# A nanobody against a Lactobacillus S-layer protein

The target is an S-layer protein C-terminal domain-containing protein from Lactobacillus, possibly just one domain of it.

Target sequence: MPRGKNTITLRNIAYPYNSKGNRISNYLGFNCIKKGTVLNYYGTKKINGKMYYDIGNGAYVNITDVEKITNK

Starting nanobody, numbered sequentially along the chain: QVQLQESGGGLVQAGGSLRLSCAASGGISSINVMAWFRQAPGKAREFAAGIRTRSGSTDYEDSVKGRFTISRDNAKNTMYLQMNSLKPEDTAVYYCAAVSLYKDPRTGLYILVEYWGKGTQVTVSS

Here is the predicted structure of the unmutated complex.
């Protein structure tokens, strides 16, 4: 697990989006992120009326794909 | 755990070529993806090219397709970026990245871990 950072866990396969709400084909070499993946997040953002977690590197995932886990 | 060391950056004239290298060491058996990102002055860091370590499949940002080629020597855990037909807009710090996807056997959850190099400067003069 990533240490000293806030994390989320995906409850569904999730597609990364950019800050304009367009799907990106390449988040760190991935075009989608597996269910059950733990990711760091750095904040939230409202994009086109929907809420997303900022997962870094210009990528965002919809909160509906997330089971939030705070790890200290 | 994983350490990444970039090399091969420098100053080159437009139309020229450079080859970047990224050597990975440490806990490298779990690396699933290696990639190059670049950051031009005043801009966000953006994906340039990536390679999946197991399959060797590659992906490229549109602005570099046909000019850049990513490759990897699996035995050496070294990734290369051949950059041809360089343009001034390719000027950036180029970062090597490695991504591990580890399945925790206790929880069944995947842990995505990112490793980043310190970057190597590429400057393309007109």
């Amino acid at each position: 697990m990533p240490r000293g950072k806030n994390t989320i866990t995906l409850r569904n396969i999730a597609y990364p989006y950019n800050s304009k709400g367009n799907r990106i084909s390449n988040y760190l070499g991935f075009n989608c992120i597996k269910k059950g993946t733990v990711l760091n997040y750095y904040g939230t953002k409202k994009i086109n009326g929907k809420m997303y977690y900022d997962i870094g590197n210009g990528a965002y995932v919809n909160i509906t794909d997330v089971e939030k886990i705070t790890n200290k | 755990q994983v350490q990444l060391q970039e090399s091969g950056g420098g100053l080159v004239q437009a139309g020229g070529s450079l080859r970047l290298s990224c050597a990975a060491s440490g806990g490298i058996s779990s690396i699933n993806v290696m990639a190059w990102f670049r950051q031009a002055p005043g801009k966000a860091r953006e994906f340039a090219a990536g390679i999946r370590t197991r399959s060797g499949s590659t992906d490229y940002e549109d602005s570099v397709k046909g000019r850049f080629t990513i490759s990897r020597d699996n035995a050496k855990n070294t990734m290369y970026l051949q950059m041809n037909s360089l343009k001034p807009e390719d000027t950036a710090v180029y970062y090597c990245a490695a991504v591990s996807l580890y399945k925790d056997p206790r929880t069944g959850l995947y842990i995505l871990v990112e490793y980043w190099g310190k970057g190597t400067q590429v400057t393309v003069s007109s």

All structures and binding effects here are computed predictions, not measurements.

## CDR1, CDR3 and the target's exposed strand

What does V33I+A35I+Y110T do to affinity for the target? It is predicted to raise it, and this becomes the running best. In CDR1, I35 reaches target L28, where alanine made no steady contact, while I33 keeps target G29 and F30 but lets go of L28. In CDR3, T110 gives up the tyrosine's packing on target K34, G36 and T37, yet retains the backbone hydrogen bonds to G36 and V38. Better cover for L28 may explain the gain, though no single mutation can be credited.

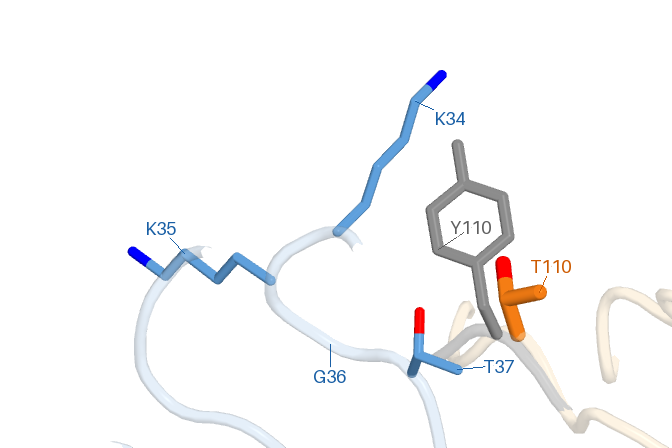
Y110T beside target K34, G36 and T37, with the old side chain gray, the new one orange and target residues blue. Dashes in these pictures mark polar contacts in a single prediction; the text goes by what most predictions agree on, which may be fewer bonds.

Does L101F improve the fit at the interface? No, predicted binding worsens, and L101 stays. This CDR3 leucine rests against target F30, and with phenylalanine the complex has no reliable pose. A rigid ring may be too bulky here, but there are no trustworthy contacts to confirm it.

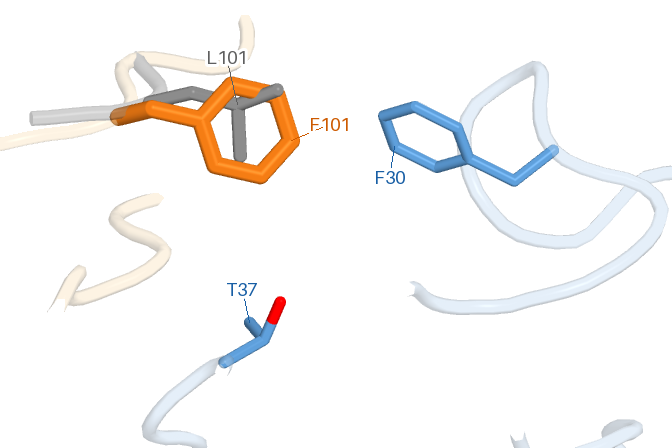
L101F near target F30 and T37.

Is L109F harmful or helpful to the complex? Neither, by prediction, so the running best keeps L109. Both side chains lie against target T9, G36 and V38, suggesting that this CDR3 position accepts either hydrophobic shape.

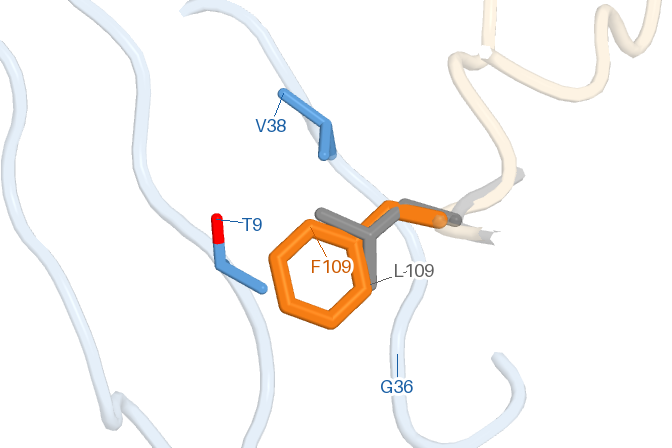
L109F with target T9, G36 and V38.

How does I33E+D59G+I111V affect affinity? It is predicted to reduce it sharply, and the mutations are dropped. Binder I33 had touched target G29 and F30, D59 in CDR2 had hydrogen-bonded to target N26, and I111 in CDR3 had met target M1, P2 and V38. No dependable pose remains. A charge beside the F30 ring is a plausible cost, but the step does not isolate it.

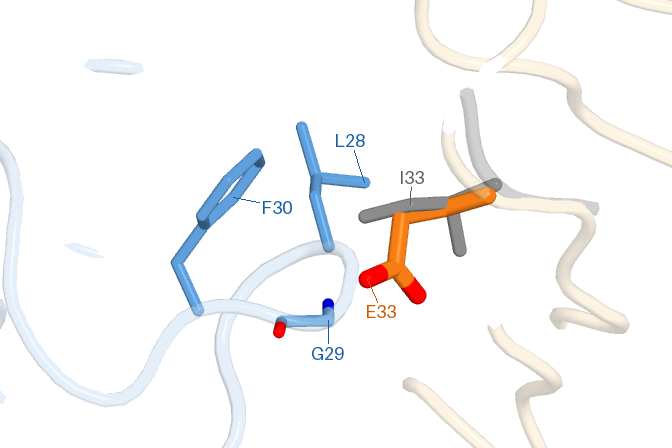
I33E near target L28, G29 and F30.

## Around target L28 and F30

Does I35L make the surfaces more complementary? Yes, predicted binding improves, and L35 joins the running best. Both isomers touch target L28, so the contacts alone do not explain the gain. Leucine branches farther from the backbone and may nestle against L28 more comfortably.

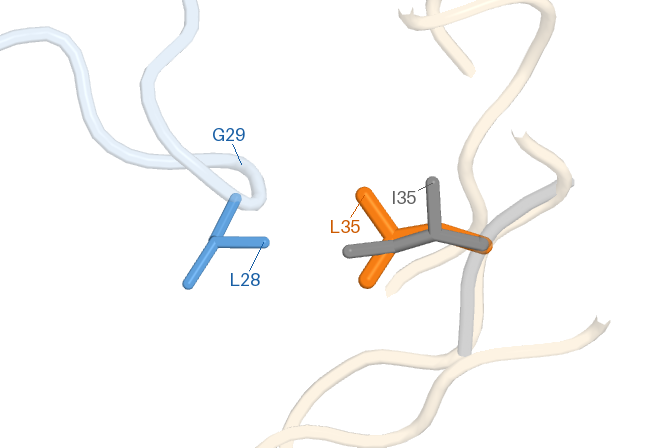
I35L beside target L28 and G29.

Does L112W hurt or help the complex? It is predicted to help, and it is carried forward. This CDR3 leucine touched target F30 and L39. Tryptophan keeps those contacts and the backbone hydrogen bond to target V38, and also reaches target Y27, L28, I33 and T37. Its broad ring appears to fill a largely hydrophobic space between loop and strand. In the framework, W116 gains target L28 while F47 loses target N26.

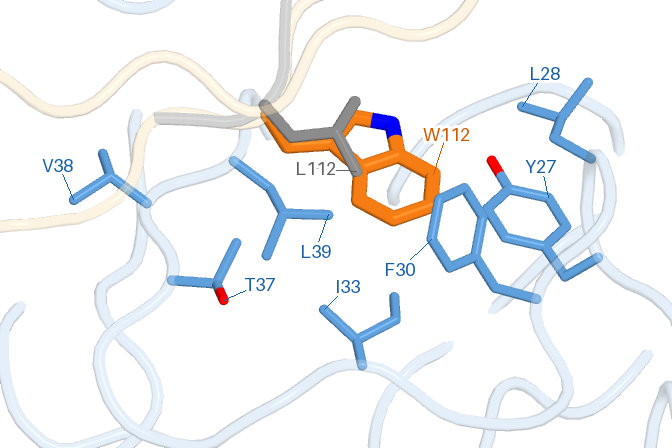
L112W among target Y27, L28, F30, I33, T37, V38 and L39.

What happens to affinity with R52Y? Predicted affinity falls, so R52 stays. Either residue at this CDR2 position hydrogen-bonds to the backbone of target G29, and binder V113 even gains a contact with target P2. The contacts leave the loss unexplained.

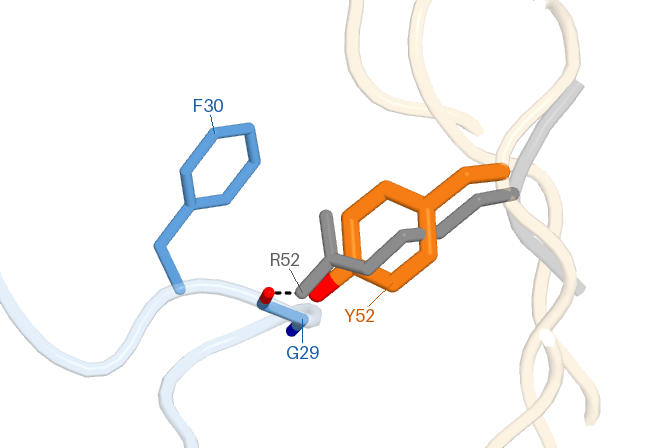
R52Y near target G29 and F30.

Does I33L+L101W+I111W give a better fit? No, predicted binding is much worse, and the running best stands. Binder I33 had contacted target G29 and F30, L101 had contacted F30, and I111 had contacted V38. The mutant cannot be placed with any confidence. Crowding by the tryptophans would agree with the L101F result, although any of the mutations could contribute.

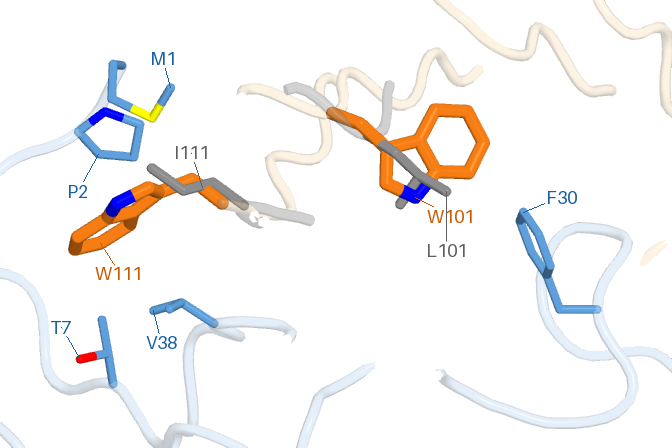
I111W and L101W with target M1, P2, F30 and V38.

## Target N57 and the N26 loop

Is E114Q harmful or helpful? Very harmful, according to the prediction, and E114 stays. This CDR3 glutamate lay against target L28 and hydrogen-bonded to target N57, whereas glutamine yields no reliable pose. Because the two are nearly the same size, the negative charge or the carboxylate's way of accepting hydrogen bonds probably matters.

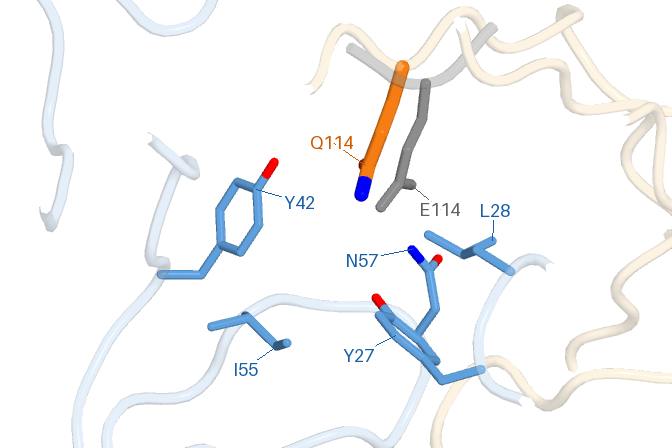
E114Q near target Y27, L28 and N57.

What does I33V+D59F do to affinity? It is predicted to raise it, and both mutations enter the running best. Binder position 33 returns to valine and still touches target G29 and F30. D59 had only grazed target N26, but F59 lies across N26, L28 and G29, while binder W116 loses L28. Glycine leaves a loop's backbone open to a flat ring, so F59 is the likelier source of the gain, though it is not tested alone.

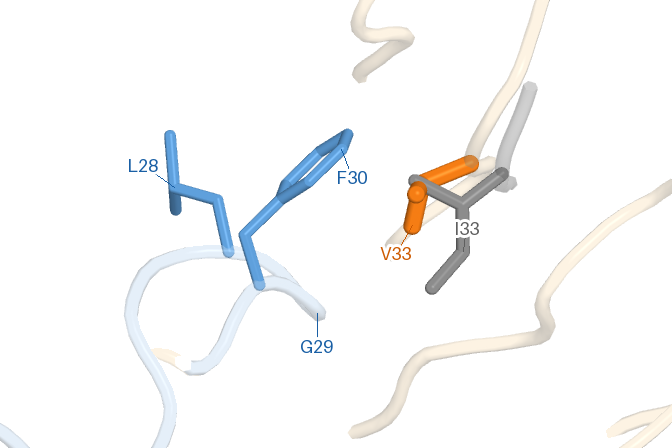
I33V beside target L28, G29 and F30.

Does L101W+T110I+V113Y improve complementarity? No, predicted binding drops steeply, and the set is discarded. W101 still meets target F30, and I110 keeps its backbone bonds while adding target K34 and T37. Y113 trades target P2 for contact with R3 and a hydrogen bond to the M1 backbone. However, binder V33 and V99 lose F30, and W112 loses its backbone bond to V38. The extra bulk seems to gain peripheral contacts by unseating central ones.

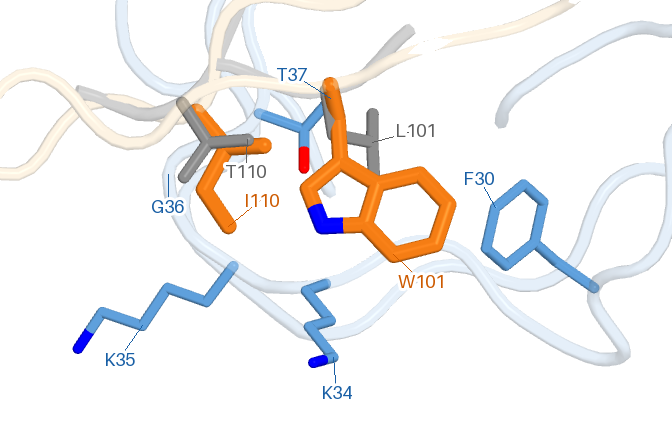
T110I and L101W with target F30, K34, G36 and T37.

Is L35M+F59Y good or bad for the complex? The prediction is unfavorable, so L35 and F59 remain. M35 still touches target L28, and binder E114 picks it up, but Y59 reaches only target N26 and G29, losing L28. The added hydroxyl may shift the ring, or flexible methionine may fit less snugly; the step cannot separate the two.

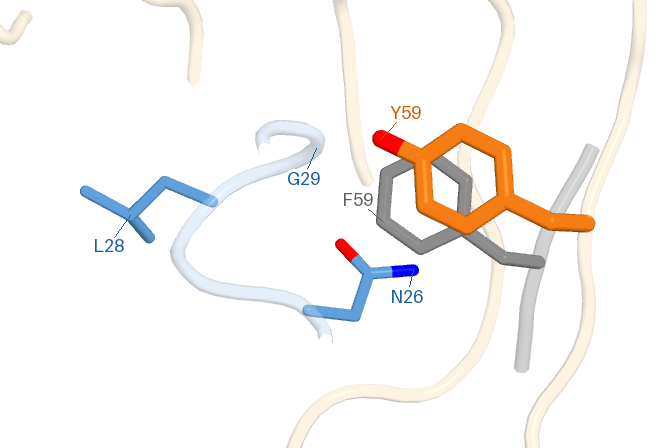
F59Y against target N26, L28 and G29.

## The hydrophobic center and its rim

How does W112M change affinity? It is predicted to lower it greatly, and W112 is kept. Methionine holds target F30, L39 and the backbone bond to V38, much as leucine did, but gives up target Y27, L28, I33 and T37. New contacts from binder I111 to target M1 and from E114 to L28 do not compensate. A slender hydrophobic chain apparently cannot fill the space the ring does.

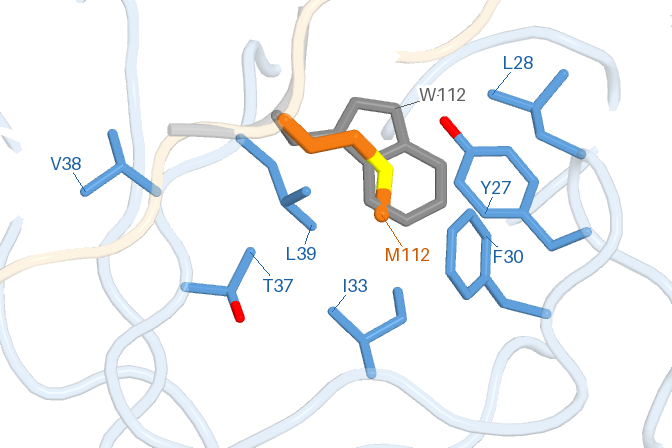
W112M among target Y27, L28, F30, I33, T37 and L39.

Does L35E suit the interface better? No, predicted binding is far worse, and L35 stays. Leucine sat against target L28, and with glutamate no dependable pose emerges. Burying a charge against a hydrocarbon side chain is costly, which is the likely reason.

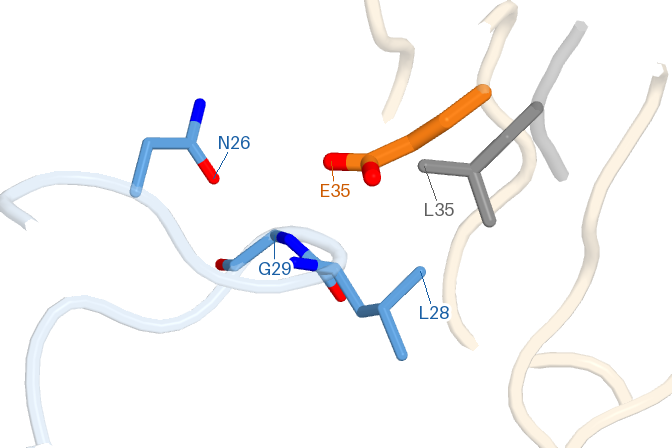
L35E near target N26, L28 and G29.

Is R52S harmful or helpful? It is predicted to be roughly neutral, and the running best keeps R52. Serine loses the packing and hydrogen bond to target G29 and makes no steady contact. Binder V33 also shifts from target F30 to L28, and W112 loses L28. The G29 bond therefore looks dispensable: tyrosine kept it and fared worse, while serine drops it at little apparent cost.

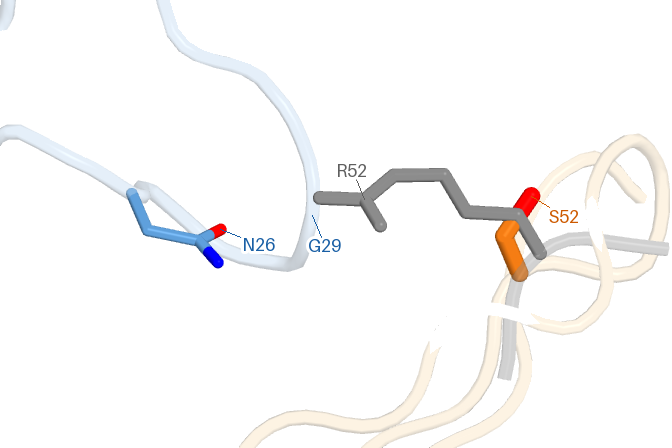
R52S near target N26 and G29.

What does R52F+F59P+T110A do to affinity? Predicted affinity falls a long way, and none of it is kept. F52 trades the hydrogen bond for packing on target G29 and F30, P59 makes no steady contact where the ring covered the loop, and A110 bonds to the backbone of target V38 but no longer G36. Binder L101 loses F30 and I111 loses V38, although F47 and E114 gain loop contacts. Weaker holds on both loop and strand probably share the blame.

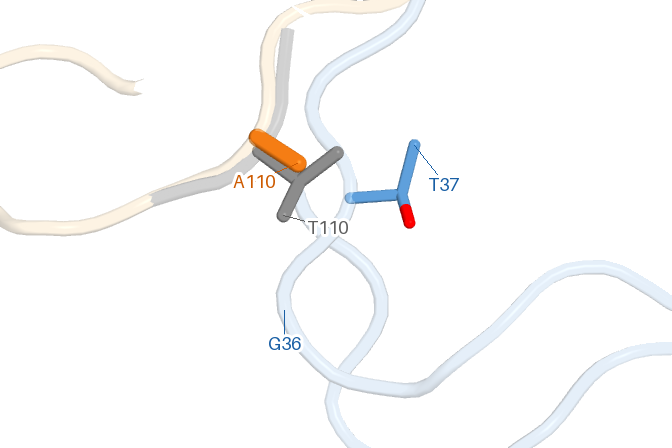
T110A beside target G36 and T37.

## CDR3 between target P2 and N57

Does L35V+Y102R+E114D improve the fit? No, predicted binding worsens, and the running best is unchanged. V35 still touches target L28. In CDR3, R102 loses the tyrosine's faint contact with target M1, while D114 keeps the hydrogen bond to target N57 and adds L28. Binder W116 gains both L28 and N57. These contacts do not account for the decline, though valine's branching resembles that of isoleucine, which also trailed leucine.

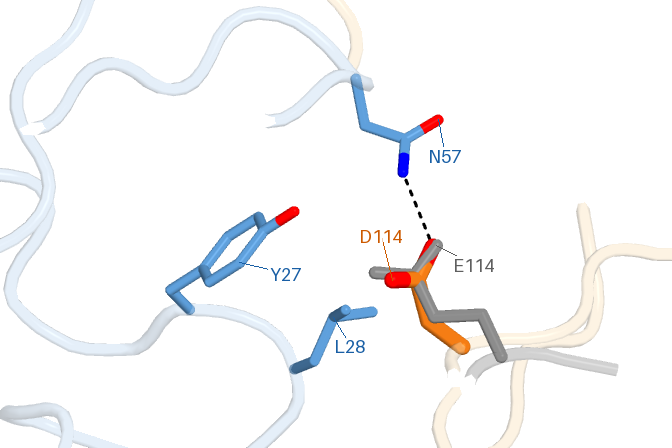
E114D with target Y27, L28 and N57.

Does I111V hurt or help? Neither, as modelled, so I111 remains. Valine keeps target P2 but loses V38, and binder W112 loses target T37. The missing methyl group seems to matter little, which suggests that the earlier I33E+D59G+I111V loss came mostly from the other mutations.

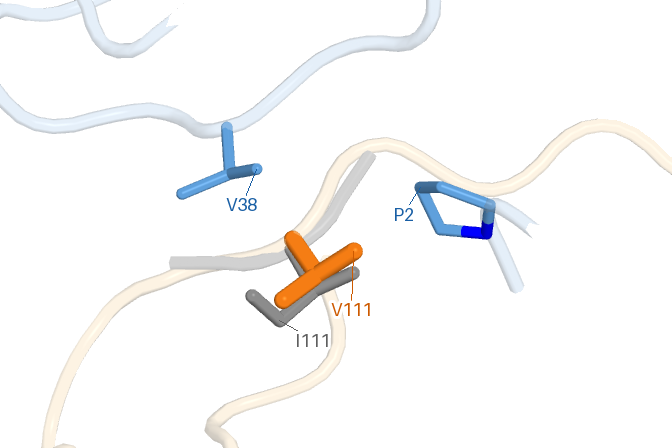
I111V beside target P2 and V38.

What does V99Y+Y102I+E114D do to affinity? It is predicted to reduce it severely, and the mutations are not kept. In CDR3, V99 touched target L28 and F30; Y99 keeps L28, loses F30 and hydrogen-bonds to target N57. D114 lacks the glutamate's bond to N57 and only brushes target N40, while I102 has no steady contact. Binder F37 gains N57 and R52 gains F30, but V33 loses F30. Since aspartate held N57 in its other setting, the large tyrosine may be displacing it.

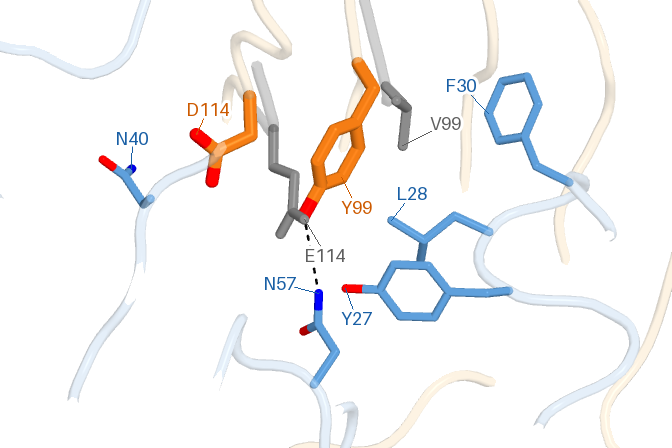
V99Y and E114D with target L28, F30, N40 and N57.

## What this target wants

The best design overall differs from the start by A35L+D59F+Y110T+L112W. It is predicted to bind far better, with a confidently modelled interface.

Final sequence: QVQLQESGGGLVQAGGSLRLSCAASGGISSINVMLWFRQAPGKAREFAAGIRTRSGSTFYEDSVKGRFTISRDNAKNTMYLQMNSLKPEDTAVYYCAAVSLYKDPRTGLTIWVEYWGKGTQVTVSS

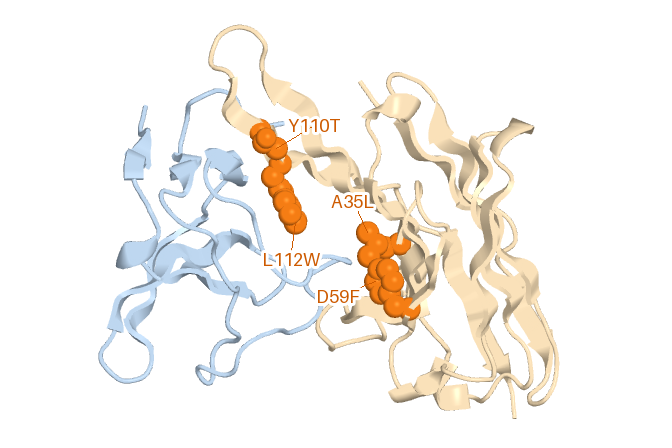
The whole final complex, with the target pale blue, the binder pale orange and the side chains that differ from the start as orange spheres.

The predictions favor close hydrophobic packing around target L28 and F30. On the binder, that means tryptophan at 112 to span loop and strand, leucine at 35 against L28, and phenylalanine at 59 over N26 through G29. Modest aliphatic side chains at 33, 99 and 101 surround F30, with framework F37 supporting L28.

They also favor keeping the backbone bonds from binder 110 and 112 to target G36 and V38, with threonine sufficient at 110, and a glutamate at 114 facing target N57. There is some freedom at the rim, where F109, V111 and S52 each leave predicted binding about the same.

The predictions argue against a negative charge at binder 35, a neutral amide at 114, a slimmer side chain at 112, and aromatic rings at 52 or 101. Charge at 33 and bulk at 99 or 113 are also suspect, though they appear only alongside other mutations. Added contacts at the edge are a poor trade if they loosen the hold on the hydrophobic center.